User: A nanobody has to bury nonpolar surface without stranding polar groups away from water. How can it do that on the Microvirus nonstructural protein, whose sequence mixes oily residues with many charged ones?

The target is: MKVNIYSIRDELAELYGNLFLVNPKVAMRQFGLMQQEMEAADKKDRVIYLMGTFDAETGEIELVHPQAVFKLEREESND

The starting nanobody is: QVQLVESGGGLVQAGASLRLSCAASGSTSSISVYMMGWYRQAPGKQRELVAAIKTSDGSANYADSVKGRFTISRDRAKNMVYLQMNSLKPEDTAVYYCNFVWSLGDFLYLSWGQGTQVTVSS

Folding the sequences together gives this model.
Amino acid sequence: MKVNIYSIRDELAELYGNLFLVNPKVAMRQFGLMQQEMEAADKKDRVIYLMGTFDAETGEIELVHPQAVFKLEREESND
Amino acid sequence: QVQLVESGGGLVQAGASLRLSCAASGSTSSISVYMMGWYRQAPGKQRELVAAIKTSDGSANYADSVKGRFTISRDRAKNMVYLQMNSLKPEDTAVYYCNFVWSLGDFLYLSWGQGTQVTVSS
């Protein structure tokens, strides 16, 4: 089974965080849940990037040029 | 959360042996390690798999270039992984990284060590 490797990048600090693995079929749902549960300060300037793939049967890793796929900070809205 | 420390690298002559070790630290008894592996990166090249081992059944996968010369093994109780490297060649020169795939709760994580240099002179 191949899964995707992701990292949350702090766009202000220009640093990638810990690598985590998500099945691509459920990735957007999982990202939505993370966004829902995170504190506002922890979401500011944070974007999830696709970093590569991992083959859970062989251990093979294929890295890609990092691609932004999900912005954790939501747009400010009026009350 | 899981920190990995490699050891055992160094400078050796072609034909020599080295044994790399990697230990997980970070003091969480609630993690489950799914897979452990060794990867290497030579200057100007992408990081490549050398060997990986599943914790469930001990099955191992090797890169073709190291089959018969390298052996991956693990100590499940200590969360350690080893790479026995025999008949070393100059083309084995690289930074070697250990890697753990582990779970905590509902998520899988991938941790890398900082790397250990292996240099094989002719």
């Amino acid at each position: 089974m191949k899964v995707n490797i992701y990292s949350i990048r702090d766009e202000l600090a220009e640093l990638y965080g810990n690598l985590f693995l998500v099945n691509p079929k459920v990735a957007m749902r999982q990202f939505g849940l993370m966004q829902q549960e995170m504190e506002a300060a922890d979401k500011k300037d944070r974007v999830i990037y696709l970093m590569g793939t991992f083959d859970a049967e062989t251990g093979e890793i294929e890295l890609v040029h990092p691609q932004a796929v999900f912005k954790l900070e939501r747009e400010e809205s009026n009350d | 959360q899981v920190q990995l420390v490699e050891s055992g690298g160094g400078l050796v002559q072609a034909g020599a042996s080295l044994r790399l070790s990697c230990a997980a630290s970070g003091s969480t008894s609630s993690i489950s390690v799914y897979m452990m592996g060794w990867y290497r990166q030579a200057p100007g090249k992408q990081r490549e798999l050398v060997a990986a081992i599943k914790t469930s059944d001990g099955s191992a996968n090797y890169a073709d270039s190291v089959k018969g010369r390298f052996t991956i093994s693990r100590d499940r109780a200590k969360n350690m992984v080893y790479l026995q490297m025999n008949s070393l060649k100059p083309e084995d020169t690289a930074v070697y990284y250990c890697n753990f795939v582990w779970s905590l709760g509902d998520f899988l994580y991938l941790s890398w060590g900082q790397g250990t240099q292996v240099t094989v002179s002719s």

Expert: It needs side chains that match both the shape and the polarity of the site. All structures and outcomes here are computed, not measured. Numbering runs sequentially along each chain, not by an antibody scheme. Each mutant is compared with the baseline, the best design so far, which begins as the starting nanobody.

User: What does K54R do in the binder's CDR2?

Expert: Predicted binding is reduced. Arginine keeps the positive charge but spreads it over a broader group. Neither the starting nanobody nor this mutant has a reliable docking position, so contacts cannot explain the difference.

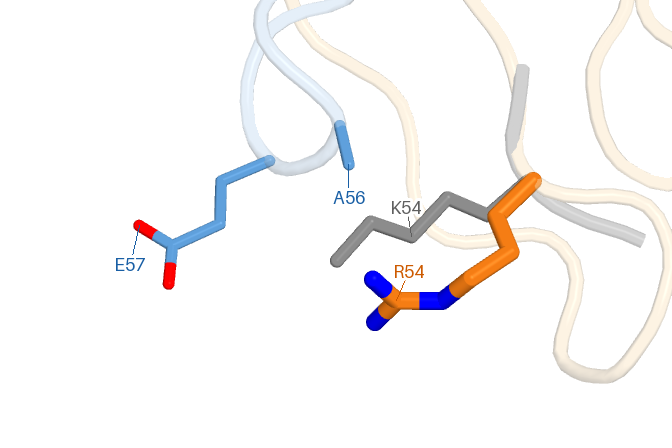
K54R near target A56 and E57, with the old side chain gray, the new one orange and target residues blue. Only one of the repeated predictions is pictured each time, with dashes for its possible hydrogen bonds; some don't hold up in repeat predictions, and the text doesn't count them.

User: And L110Y, in CDR3?

Expert: It is predicted to be harmful. A branched aliphatic side chain becomes a larger phenol, and the nanobody's placement stays uncertain.

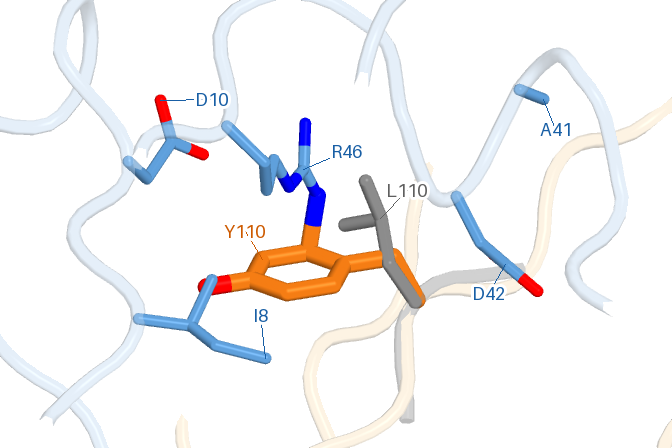
L110Y near target D10, D42 and R46, with the old binder laid onto the new pose.

User: What about Y34K in CDR1?

Expert: Predicted affinity is lower. An aromatic ring gives way to a flexible, charged chain, with no dependable contacts to interpret.

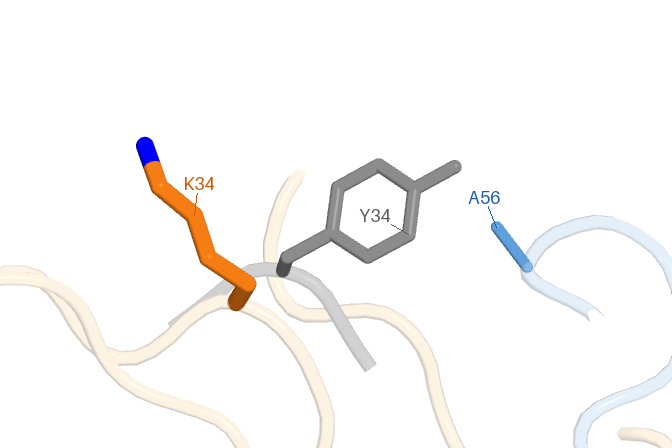
Y34K near target A56.

User: And Y34T at the same position?

Expert: Predicted binding is essentially unchanged. Threonine keeps a hydroxyl but drops the ring, and the pose remains unsettled. The baseline keeps tyrosine.

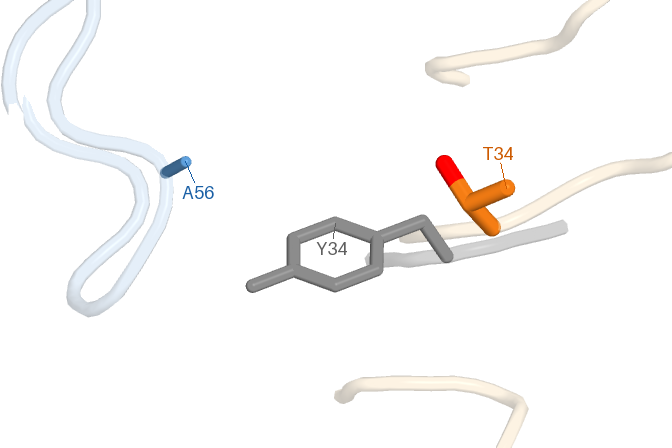
Y34T near target A56.

User: How does L108I fare in CDR3?

Expert: Predicted binding is reduced. Isoleucine only moves the branch closer to the backbone; without a trustworthy pose, the cause is unclear.

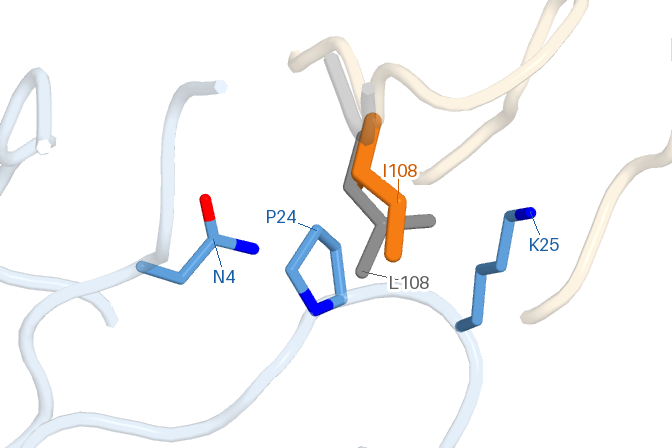
L108I near target N4, P24 and K25, with the old binder laid onto the new pose.

User: What about Y34T+L110R?

Expert: The pair is predicted to be harmful, and docking is still unresolved. Since Y34T alone is about neutral, the new charge at binder position 110 is the likelier cause.

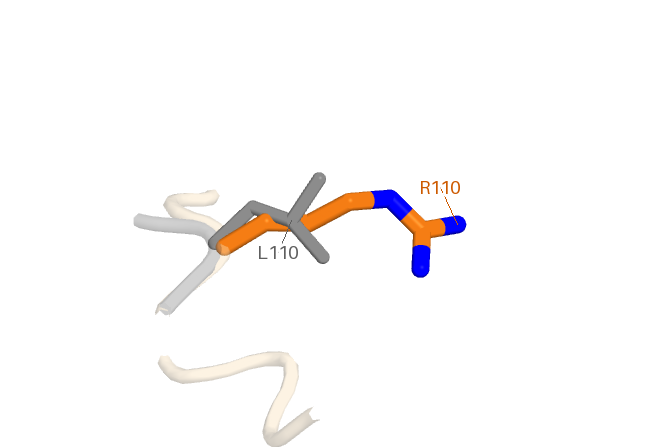
L110R, with the old binder laid onto the new pose and no target residue close enough to draw.

User: And L110N?

Expert: Predicted affinity is lower. Asparagine is near leucine in size but polar. Every mutant replacing this leucine has lost ground, though none offers a reliable structure to show why.

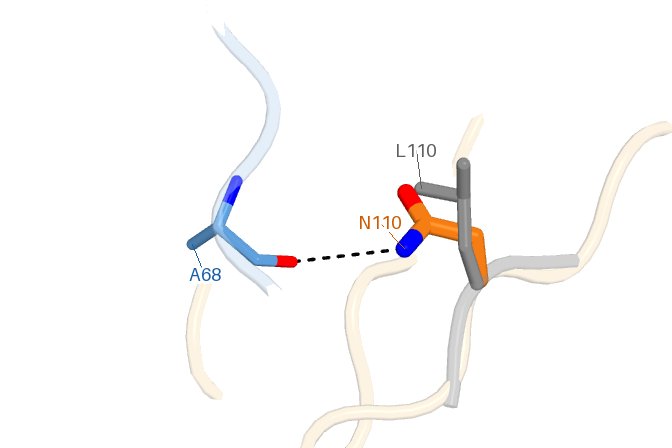
L110N near target A68, with the old binder laid onto the new pose.

User: What does Y34F+N61E do?

Expert: Predicted binding is reduced. CDR1 loses a hydroxyl and CDR2 gains a negative charge. The pose is uncertain, and the two effects cannot be separated.

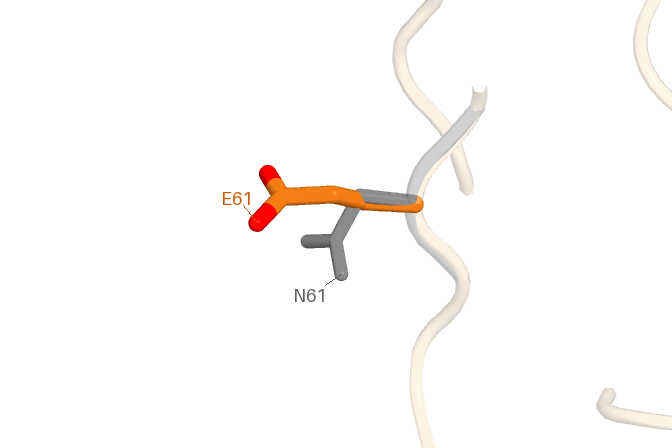
N61E, with the old binder laid onto the new pose and no target residue close enough to draw.

User: And A52E+F107Y?

Expert: Together they are predicted to be harmful. They add a carboxylate to CDR2 and a hydroxyl to CDR3, again without a settled pose or a way to assign blame.

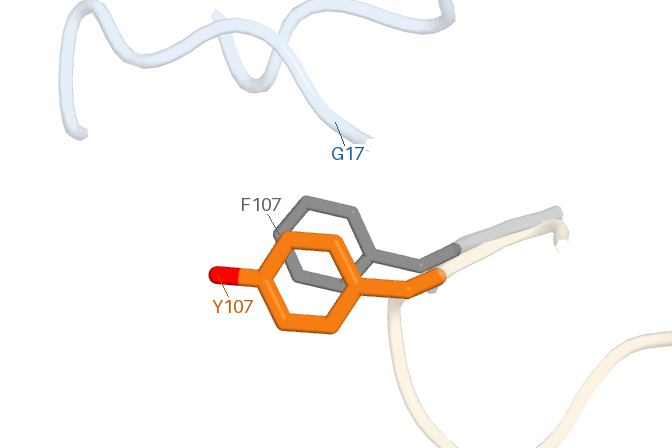
F107Y near target G17, with the old binder laid onto the new pose.

User: What about N99W in CDR3?

Expert: The modelled interface improves greatly, and this mutant becomes the baseline. With asparagine there is no defined pose; with tryptophan the nanobody docks, its indole resting against target F54 and G59. Glycine has no side chain, so a broad, flat ring can plausibly lie close to it while covering the neighboring phenylalanine.

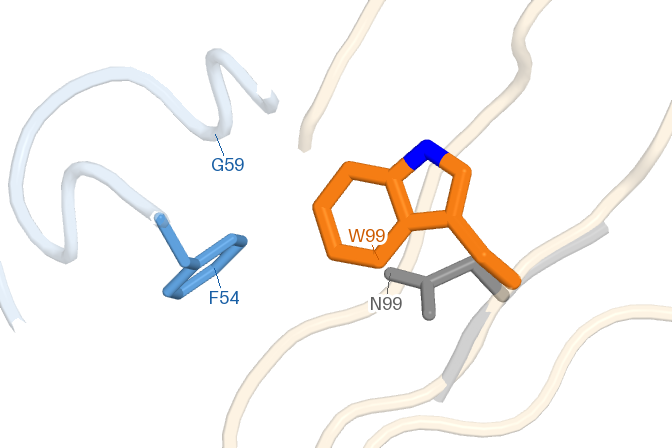
N99W with target F54 and G59.

User: What does W99L do there?

Expert: Predicted affinity is lower. Leucine touches target I61 instead of F54 and G59. Binder L110 picks up target F54 and binder W112 picks up target I61, but binder M35, V101 and W112 lose target F54, L21 and L19, respectively. Being nonpolar seems insufficient: the smaller side chain apparently lets the interface shift.

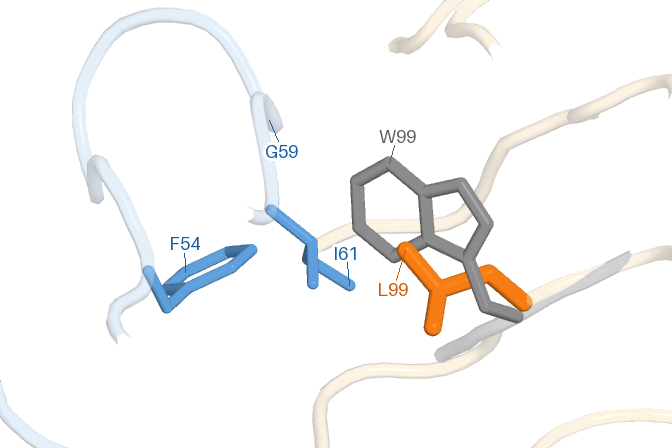
W99L with target F54, G59 and I61.

User: And L108F?

Expert: It is predicted to be harmless, with no clear gain, so leucine stays. Both side chains lie against target L21, and both residues make a backbone-to-backbone hydrogen bond with it, which needs no particular side chain. Binder L110 loses its own contact with target L21.

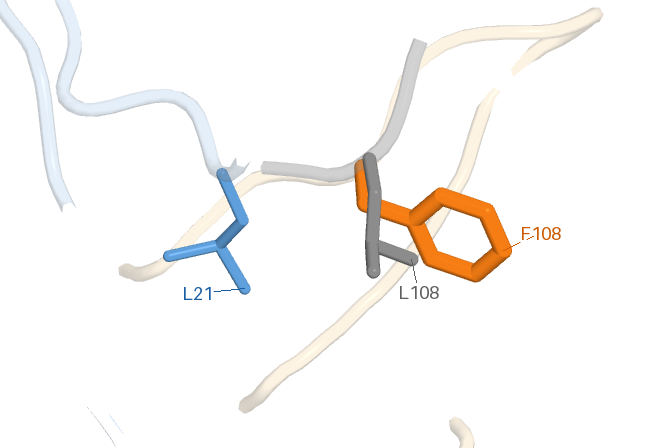
L108F with target L21.

User: How about Y109M, next door in CDR3?

Expert: Predicted binding is about unchanged, and the baseline keeps tyrosine. Methionine covers target F20 as tyrosine does, suggesting that this contact needs no aromatic ring. Binder Q1 gains a hydrogen bond to target N18, without a clear net benefit.

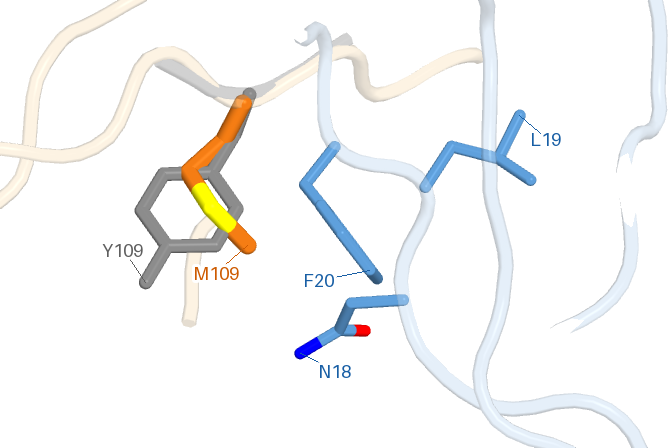
Y109M with target N18, L19 and F20.

User: What happens with W99R?

Expert: The modelled interface deteriorates sharply. Tryptophan's fit against target F54 and G59 gives way to no reliable pose at all. Arginine is large, but burying its charge against this nonpolar patch is probably costly.

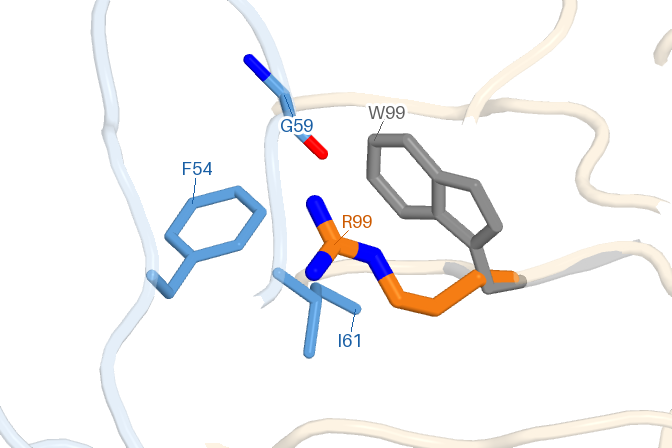
W99R laid onto the earlier design's pose, with target F54, G59 and I61.

User: And F107M in CDR3?

Expert: Predicted binding is improved, and the substitution joins the baseline. Phenylalanine contacts target M34, whereas methionine contacts target F20, on a strand that binder Y109 also touches. The flexible, sulfur-containing chain may fit against that ring more easily than a rigid one can.

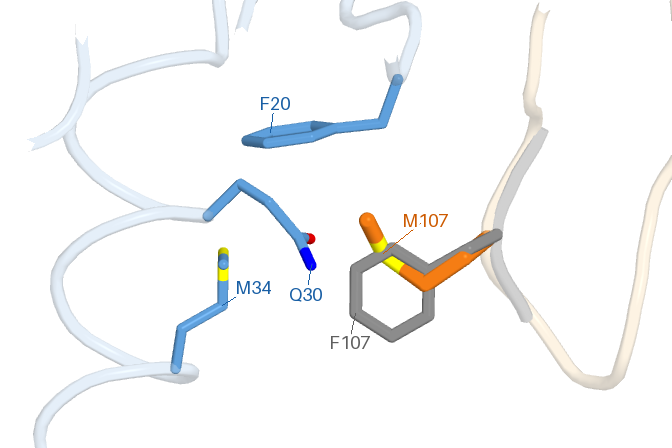
F107M with target F20, Q30 and M34.

User: What about A60T+L108V?

Expert: The pair is predicted to be helpful, and both enter the baseline. Binder position 60, in CDR2, has no consistent target contact before or after. Valine keeps leucine's packing and backbone hydrogen bond with target L21. Elsewhere, binder K54 gains contact with target E57, while target I61 loses a backbone hydrogen bond from binder Y39 and packing from binder L110. These mixed changes don't clearly explain the gain, and neither substitution can be credited alone.

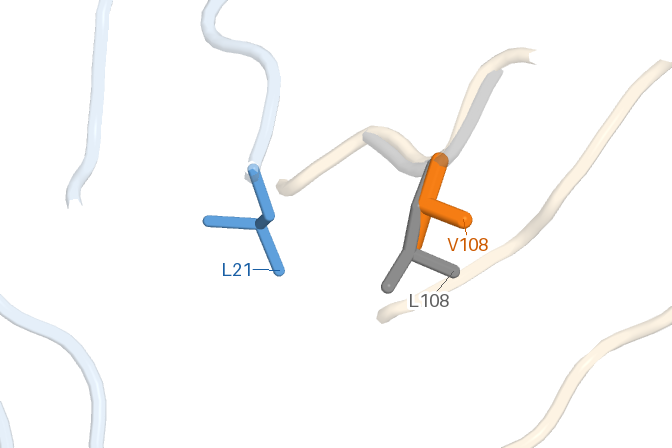
L108V with target L21.

User: How does W99Y compare?

Expert: Predicted affinity is lower. Tyrosine retains target F54 and G59, adds target I61 and hydrogen-bonds to the G59 backbone, while binder Y39 loses its own bond to that backbone. Binder M35 moves from target A56 to G59, and binder L110 gains target I5 and I61. Extra contacts need not mean a better fit: the new hydrogen bond may merely replace the old, with a smaller ring covering the patch less well.

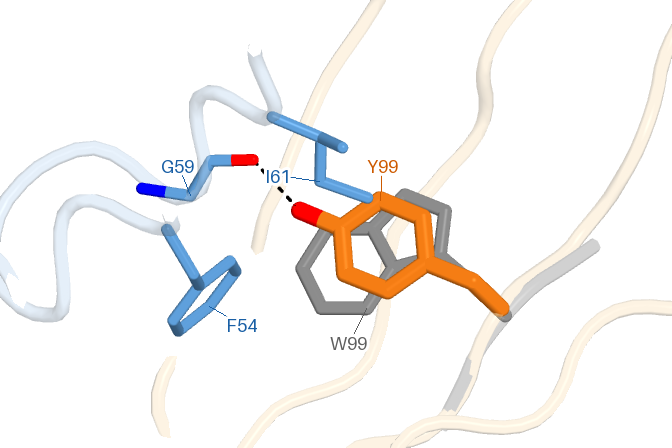
W99Y with target F54, G59 and I61.

User: And K54G+N61M, both in CDR2?

Expert: Predicted binding is greatly reduced, and the pose becomes unreliable. In the baseline, binder K54 lies against target E57 and forms a salt bridge with it, while binder N61 touches target T58 and hydrogen-bonds to its backbone. Glycine cannot make the salt bridge, and methionine lacks the amide. Either loss, or both, could be responsible.

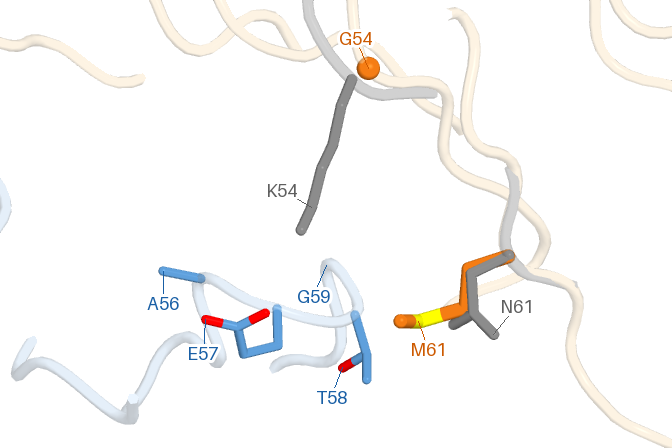
K54G+N61M laid onto the earlier design's pose, with target A56, E57, T58 and G59.

User: Which design is best overall?

Expert: The one carrying A60T+N99W+F107M+L108V. Its predicted binding is greatly improved over the start, and its interface is modelled with confidence.

Its sequence is: QVQLVESGGGLVQAGASLRLSCAASGSTSSISVYMMGWYRQAPGKQRELVAAIKTSDGSTNYADSVKGRFTISRDRAKNMVYLQMNSLKPEDTAVYYCWFVWSLGDMVYLSWGQGTQVTVSS

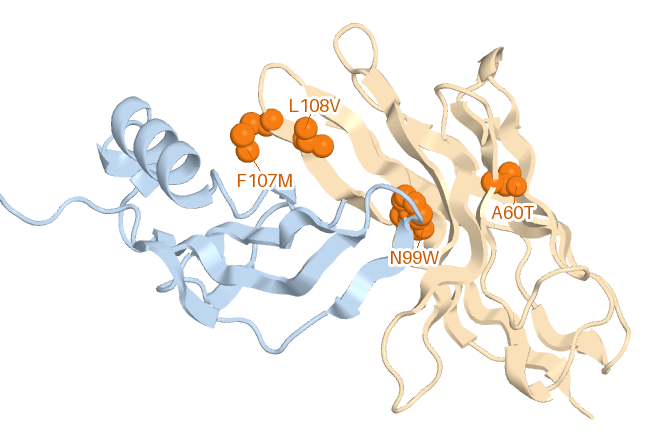
The final complex, with the target pale blue, the binder pale orange and side chains that differ from the start as orange spheres.

User: So what does this target want from a binder?

Expert: Above all, the predictions favor a broad, largely nonpolar ring at binder position 99, against target F54 and G59. Tryptophan does best; leucine and tyrosine fall short, and asparagine and arginine give no dependable pose. Binder M35 and V101 add nonpolar packing on target F54.

Along CDR3, they favor hydrophobic side chains supported by backbone hydrogen bonds, from binder V108 to target L21 and from binder L110 to target L19. Methionine is preferred to phenylalanine at binder position 107, and either tyrosine or methionine serves at 109, both positions facing target F20. Valine at 108 is supported only together with T60. The framework contributes too: binder Y39, R47 and L49 meet target G59 to I61, and binder W112 covers target L19 and L63.

At the target's E57 and T58 loop, the predictions favor polar partners: lysine at binder position 54 and asparagine at 61. They argue against removing both together, against shrinking or charging position 99, and, on weaker evidence from uncertain poses, against more polar replacements for binder L110.